The starting design was an 89-residue minibinder modelled against the bacterial UPF0102 protein A2017_06970. All structures and binding outcomes described here were computed, and none was measured.

Target sequence: MRLPSRANKPLGFAGEQAAADFLQQQGYRVVATNFYARHGEIDIIAEDQNTRIFVEVKTRSREYFASSCVITYKKQQSIIKAALEYNYKTKWPRNKNTRFDVALVNPIGVSFAIRYIPNAFSVTTEAII

Starting binder sequence: MIEAIVVPAEVKLSKEELDRVIEEIKRELKRLSGEGVRKIQILLNHLTREQARRLVRELGRFIKENGISDREVYFLYASGRAVLSVAEQ

The binder's first strand paired with a target strand, Ile2, Ala4 and Val6 forming backbone hydrogen bonds with target Tyr116, Ile114 and Phe112. On one side, its second helix lay against target Ile108; on the other, its second and third strands met the target helix bearing Phe22, Gln25 and Gln26. Binder Glu3 and Glu35 formed salt bridges with target Arg115. Each trial mutated the baseline, the best binder design up to that point.

Trial 1 changed Ala9 to Thr, Glu24 to Tyr and Leu76 to Lys. Ala9 had no lasting contact, Glu24 touched target Ile108 and Gly109 and hydrogen-bonded to the Val110 backbone, and Leu76 rested on target Gln25. Computed binding went down, and the variant could not be placed reliably. A bulky ring beside the target loop or a new charge beside Gln25 may have fitted poorly.

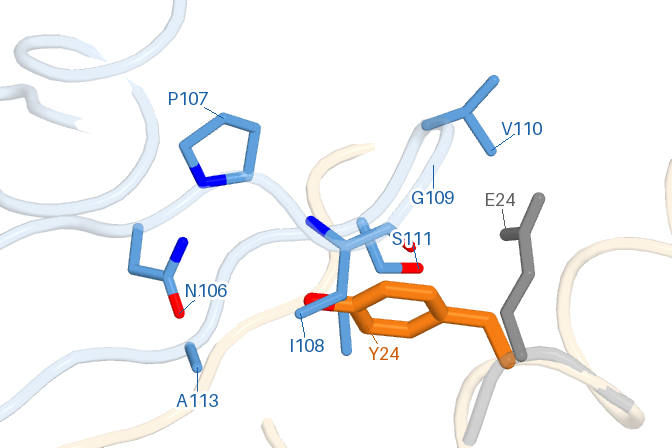
Glu24 to Tyr, overlaid on the baseline pose near target Ile108, Gly109 and Val110, with the old side chain gray, the new one orange and target residues blue. Only one of the repeated predictions is pictured each time, with dashes for its possible hydrogen bonds; a bond that most other predictions lack is treated as absent in the text.

Trial 2 combined Glu3 to Pro, Glu35 to Lys and Leu43 to Ile. Both glutamates had paired with target Arg115, while Leu43 lay against target Phe22 and Gln25. The variant ranked far lower and had no well-defined pose. Proline may have distorted the pairing strand, and lysine may have repelled Arg115.

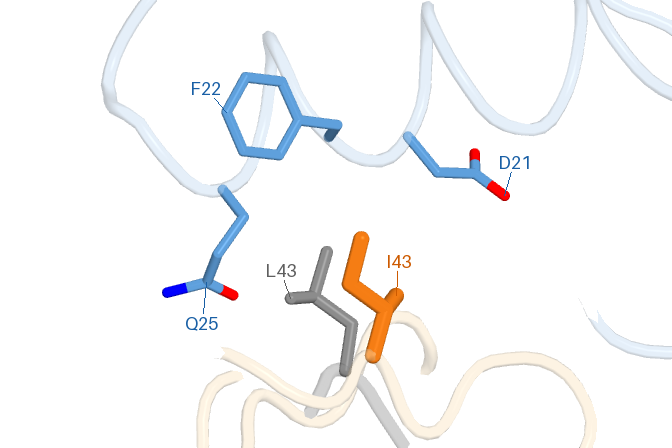
Leu43 to Ile, overlaid on the baseline pose near target Asp21, Phe22 and Gln25.

Trial 3 made Pro8 to Ala, Glu24 to Asp and Arg31 to Ser. Pro8 had touched target Val110 and Ser111, Glu24 met the same loop, and Arg31 lay against the like-charged target Arg62. Computed binding fell sharply. With no dependable pose, the loss could not be traced to any one mutation.

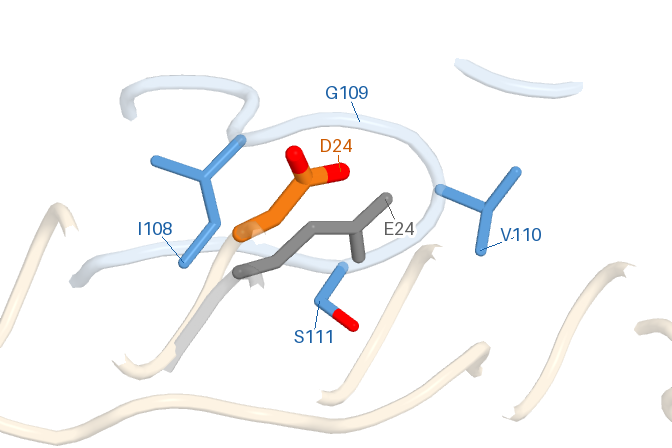
Glu24 to Asp beside target Ile108, Gly109, Val110 and Ser111.

Trial 4 tested Glu24 to Asp alone, shortening the side chain that had reached target Ile108, Gly109 and Val110. This was predicted to boost binding and became the baseline. Asp24 kept only the Ile108 contact, and binder Ile5 now also met Ile108. The shorter residue may have let the target loop settle against the first strand. The result also pointed to Pro8 to Ala, Arg31 to Ser or both as the source of the previous loss.

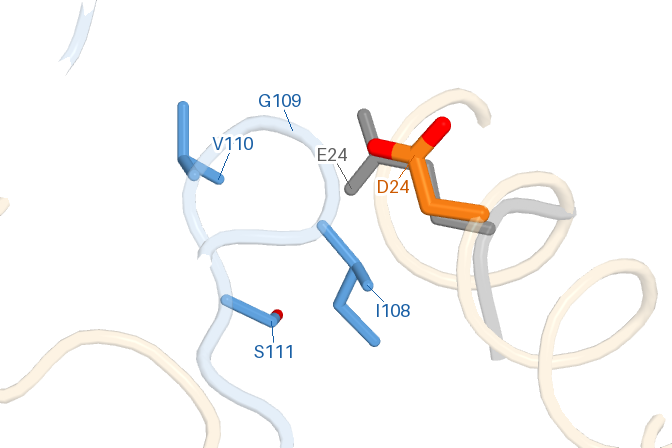
Glu24 to Asp with target Ile108 through Ser111.

Trial 5 introduced Ile5 to Gln, Glu28 to Leu and Arg81 to Asn. Ile5 and Glu28 had both contacted target Ile108, Glu28 also met target Ala113, and Arg81 grazed target Gln25. Computed binding went down steeply, leaving the binder's position uncertain. Disturbed packing around Ile108 was one possible cause.

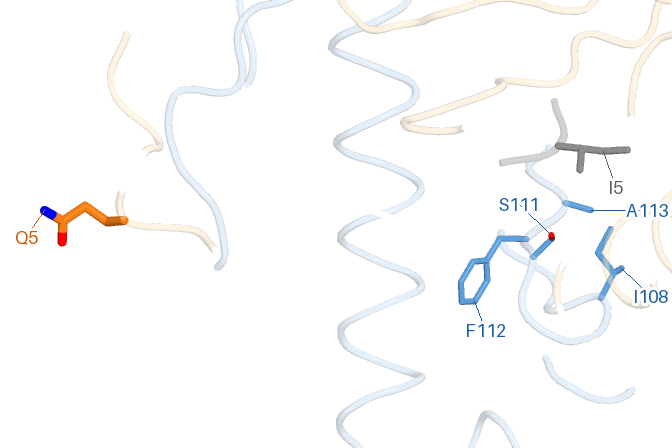
Ile5 to Gln, overlaid on the baseline pose near target Ile108 and Ala113.

In trial 6, the only mutation was Ile2 to Met, at a residue that touched target Phe22 and shared a backbone hydrogen bond with target Tyr116. The design ranked lower. Met2 kept both interactions and added packing against Tyr116, so the contacts did not explain the decline.

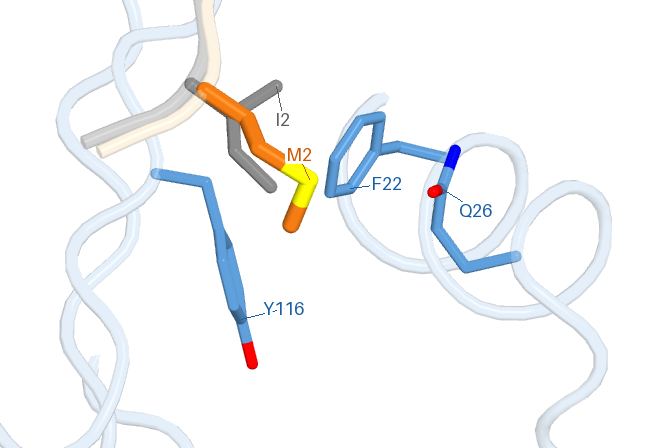
Ile2 to Met among target Phe22, Gln26 and Tyr116.

Trial 7 comprised Asp24 to Glu, Arg31 to Glu and Leu76 to Asp, at positions then touching target Ile108, Tyr64 and Gln25, respectively. The set was predicted to diminish binding greatly and gave no reliable pose. Besides undoing the earlier gain, it put acidic groups at other contact sites, where shedding water could have been costly.

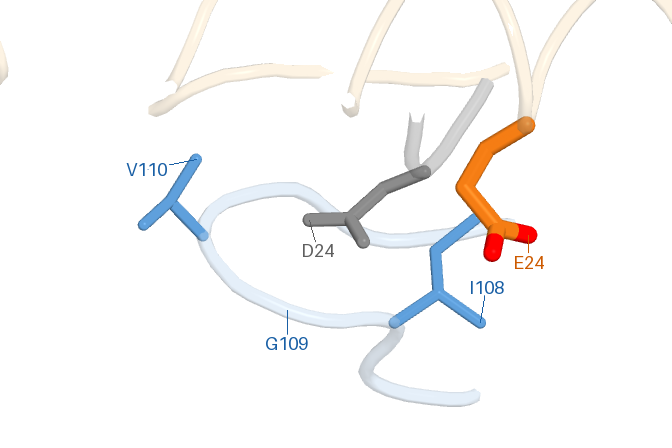
Asp24 to Glu beside target Ile108, Gly109 and Val110.

Trial 8 changed Lys26 to Ala, Leu43 to Ile and Leu76 to Phe. Lys26 had no regular target partner, both leucines met target Gln25, and Leu43 also met target Phe22. Computed binding went up, and all three mutations were carried forward. Ile43 and Phe76 retained those partners, while binder Asn45 gained a hydrogen bond to Gln25. The reshaped hydrophobic surface may have suited the target helix better, although no mutation was isolated.

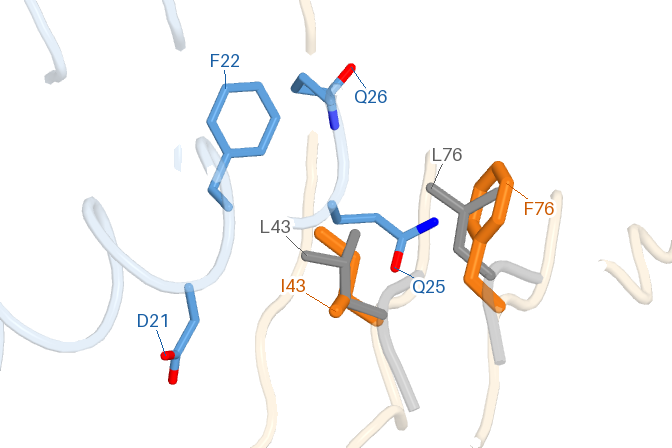
Leu43 to Ile and Leu76 to Phe facing target Asp21, Phe22, Gln25 and Gln26.

Trial 9 brought together Glu17 to Leu, Arg31 to Lys and Val86 to Ala. Of the old residues, only Arg31 had a consistent contact, with target Tyr64. The variant ranked higher and became the baseline. Leu17 brushed target Val110, Lys31 and Ala86 made no lasting contact, and binder His46 added packing against target Asp21. These modest changes did not reveal which mutation mattered.

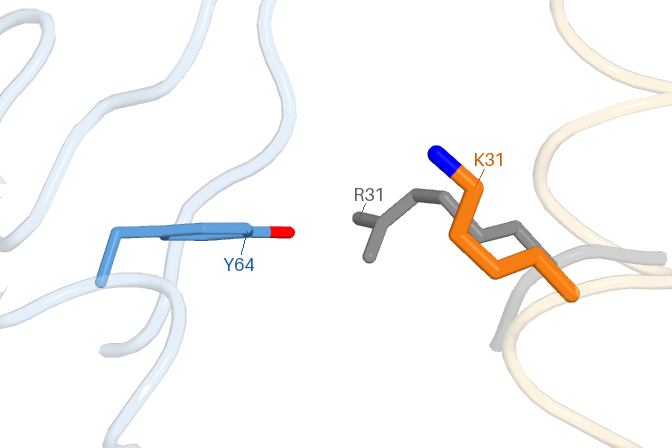
Arg31 to Lys near target Tyr64.

Trial 10 tested Val7 to Glu, at a first-strand position only lightly touching target Ser111. Computed binding dropped substantially. Glu7 still grazed Ser111, but the binder shifted, and its Met1, Ile5 and Asn45 lost their respective contacts with target Ser67, Ile108 and Gln25. Valine, which favors strands, had probably helped hold this segment in position.

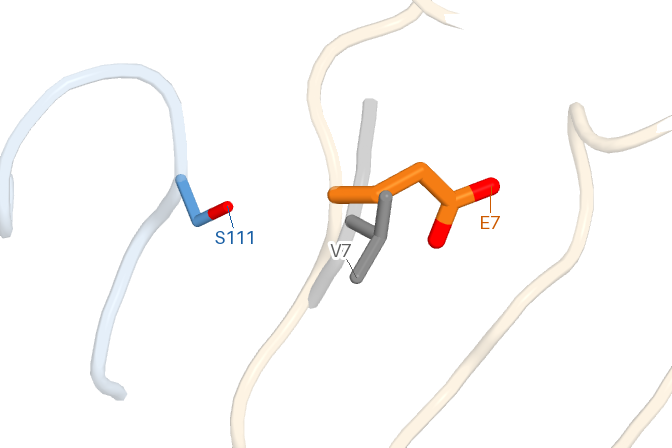
Val7 to Glu beside target Ser111.

Trial 11 made Glu10 to Ile, Ile40 to Val and His46 to Tyr. Only His46 had engaged the target, through packing and a hydrogen bond with Asp21. The mutations were predicted to diminish binding. Tyr46 no longer held Asp21, Ile10 skimmed target Val110, and binder Met1 and Asn45 lost target Ser67 and Gln25. The larger tyrosine may have been unable to reproduce histidine's hydrogen-bond geometry.

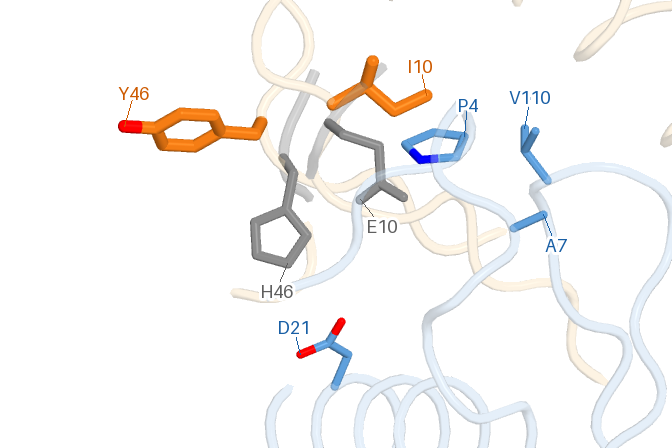
His46 to Tyr and Glu10 to Ile, with target Asp21 and Val110.

Trial 12 combined Glu3 to Trp, Glu10 to Val and Phe76 to Tyr. Glu3 had paired with target Arg115, Glu10 had no stable partner, and Phe76 lay on target Gln25. Computed binding was essentially unchanged, and the baseline was kept. Trp3 rested against Arg115, Tyr76 stayed on Gln25, and binder Pro8 gained target Phe112. The Glu3 and Glu35 salt bridges both disappeared, so the new packing may have compensated.

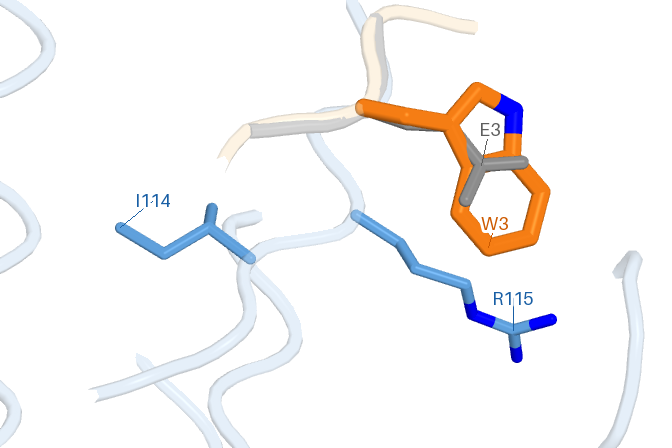
Glu3 to Trp beside target Ile114 and Arg115.

Trial 13 introduced Glu3 to Asn, Glu28 to Asp and Leu32 to Tyr. Glu3 had bridged to target Arg115, which Leu32 just reached, and Glu28 touched target Ile108. This design ranked far lower, with no trustworthy placement. The shorter side chains may have lost packing, or tyrosine may have crowded Arg115.

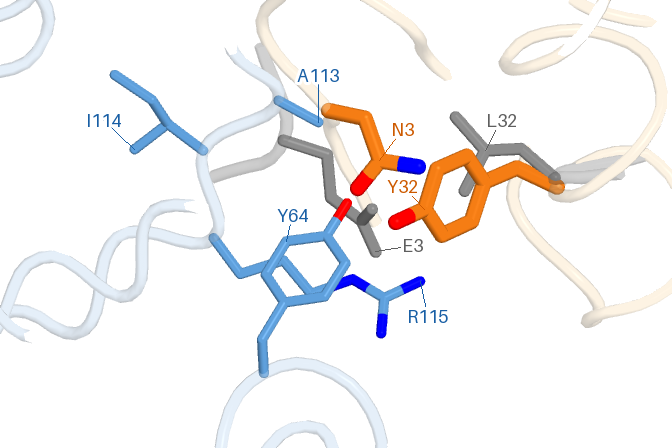
Glu3 to Asn and Leu32 to Tyr, overlaid on the baseline pose near target Tyr64 and Arg115.

Trial 14 changed Glu3 to Thr, Ile5 to Leu and Gln41 to Lys. The old residues had supplied a salt bridge to target Arg115, packing against target Ile108 and a hydrogen bond to target Gln26. Computed binding went down markedly, and the pose was unresolved. Several anchor points may have weakened at once.

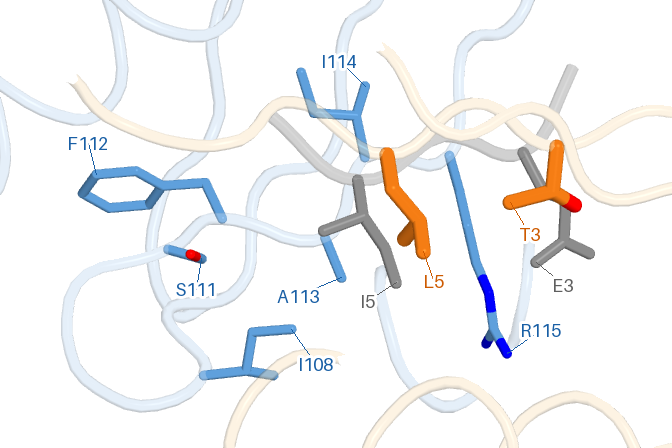
Ile5 to Leu and Glu3 to Thr, overlaid on the baseline pose near target Ile108 and Arg115.

Trial 15 comprised Pro8 to Thr, Glu28 to Tyr and Gln41 to Trp. Pro8 had met target Val110 and Ser111, Glu28 touched target Ile108, and Gln41 hydrogen-bonded to target Gln26. The variant ranked far lower. Yet Thr8 hydrogen-bonded to the Val110 backbone, Tyr28 added target Ala113, and binder Lys31 paired with target Glu63. Trp41 only rested against Gln26, and binder Met1 left target Ser67. Losing proline's rigidity or the Gln26 hydrogen bond may have outweighed the additions.

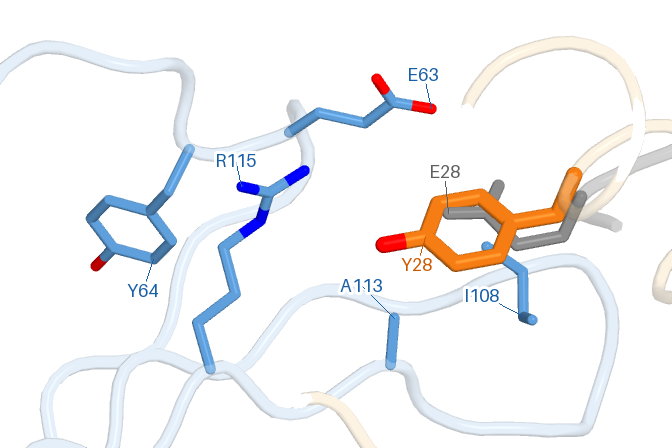
Glu28 to Tyr among target Glu63, Tyr64, Ile108 and Ala113.

Trial 16 tested Ala9 to Lys, at a first-helix position without a persistent target contact. Computed binding stayed about level, and the mutation was not kept. Lys9 likewise found no partner, consistent with a site outside the interface.

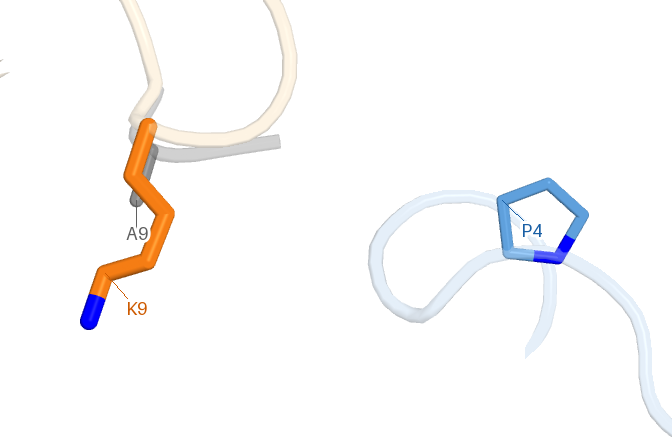
Ala9 to Lys with target Pro4.

The best design was the one from trial 9, which ranked far higher than the start and had a confidently predicted interface. It carried Glu17 to Leu, Glu24 to Asp, Lys26 to Ala, Arg31 to Lys, Leu43 to Ile, Leu76 to Phe and Val86 to Ala.

Final binder sequence: MIEAIVVPAEVKLSKELLDRVIEDIARELKKLSGEGVRKIQIILNHLTREQARRLVRELGRFIKENGISDREVYFFYASGRAVLSAAEQ

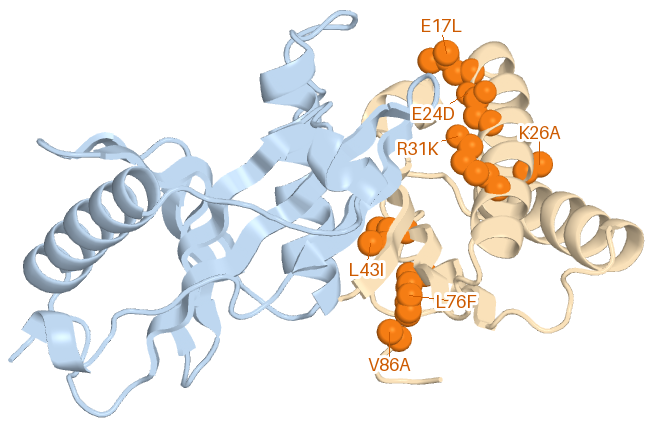
The whole final complex, with the target pale blue, the binder pale orange and side chains that differ from the start as orange spheres.

Overall, the predictions favored a binder strand paired with target Phe112, Ile114 and Tyr116, with beta-branched hydrophobic side chains at Ile2 and Val7 and with Pro8 at its end. Around target Ile108, they favored hydrophobic Ile5, Glu28 and a short Asp24 in place of glutamate. Against the target helix, the preferred surface combined hydrophobic Ile43 and Phe76 with polar Gln41, Asn45 and His46, which hydrogen-bonded to target Gln26, Gln25 and Asp21. Target Arg115 accepted either glutamate or, in one combination, tryptophan at binder position 3.

The clearest things to avoid were glutamate at binder position 7 and methionine at position 2, each tested alone. Proline at position 3, charge at position 76 and replacements of Ile5, Pro8, Glu28, Gln41 or His46 also accompanied lower predicted binding, but only alongside other mutations, so their individual costs remained uncertain.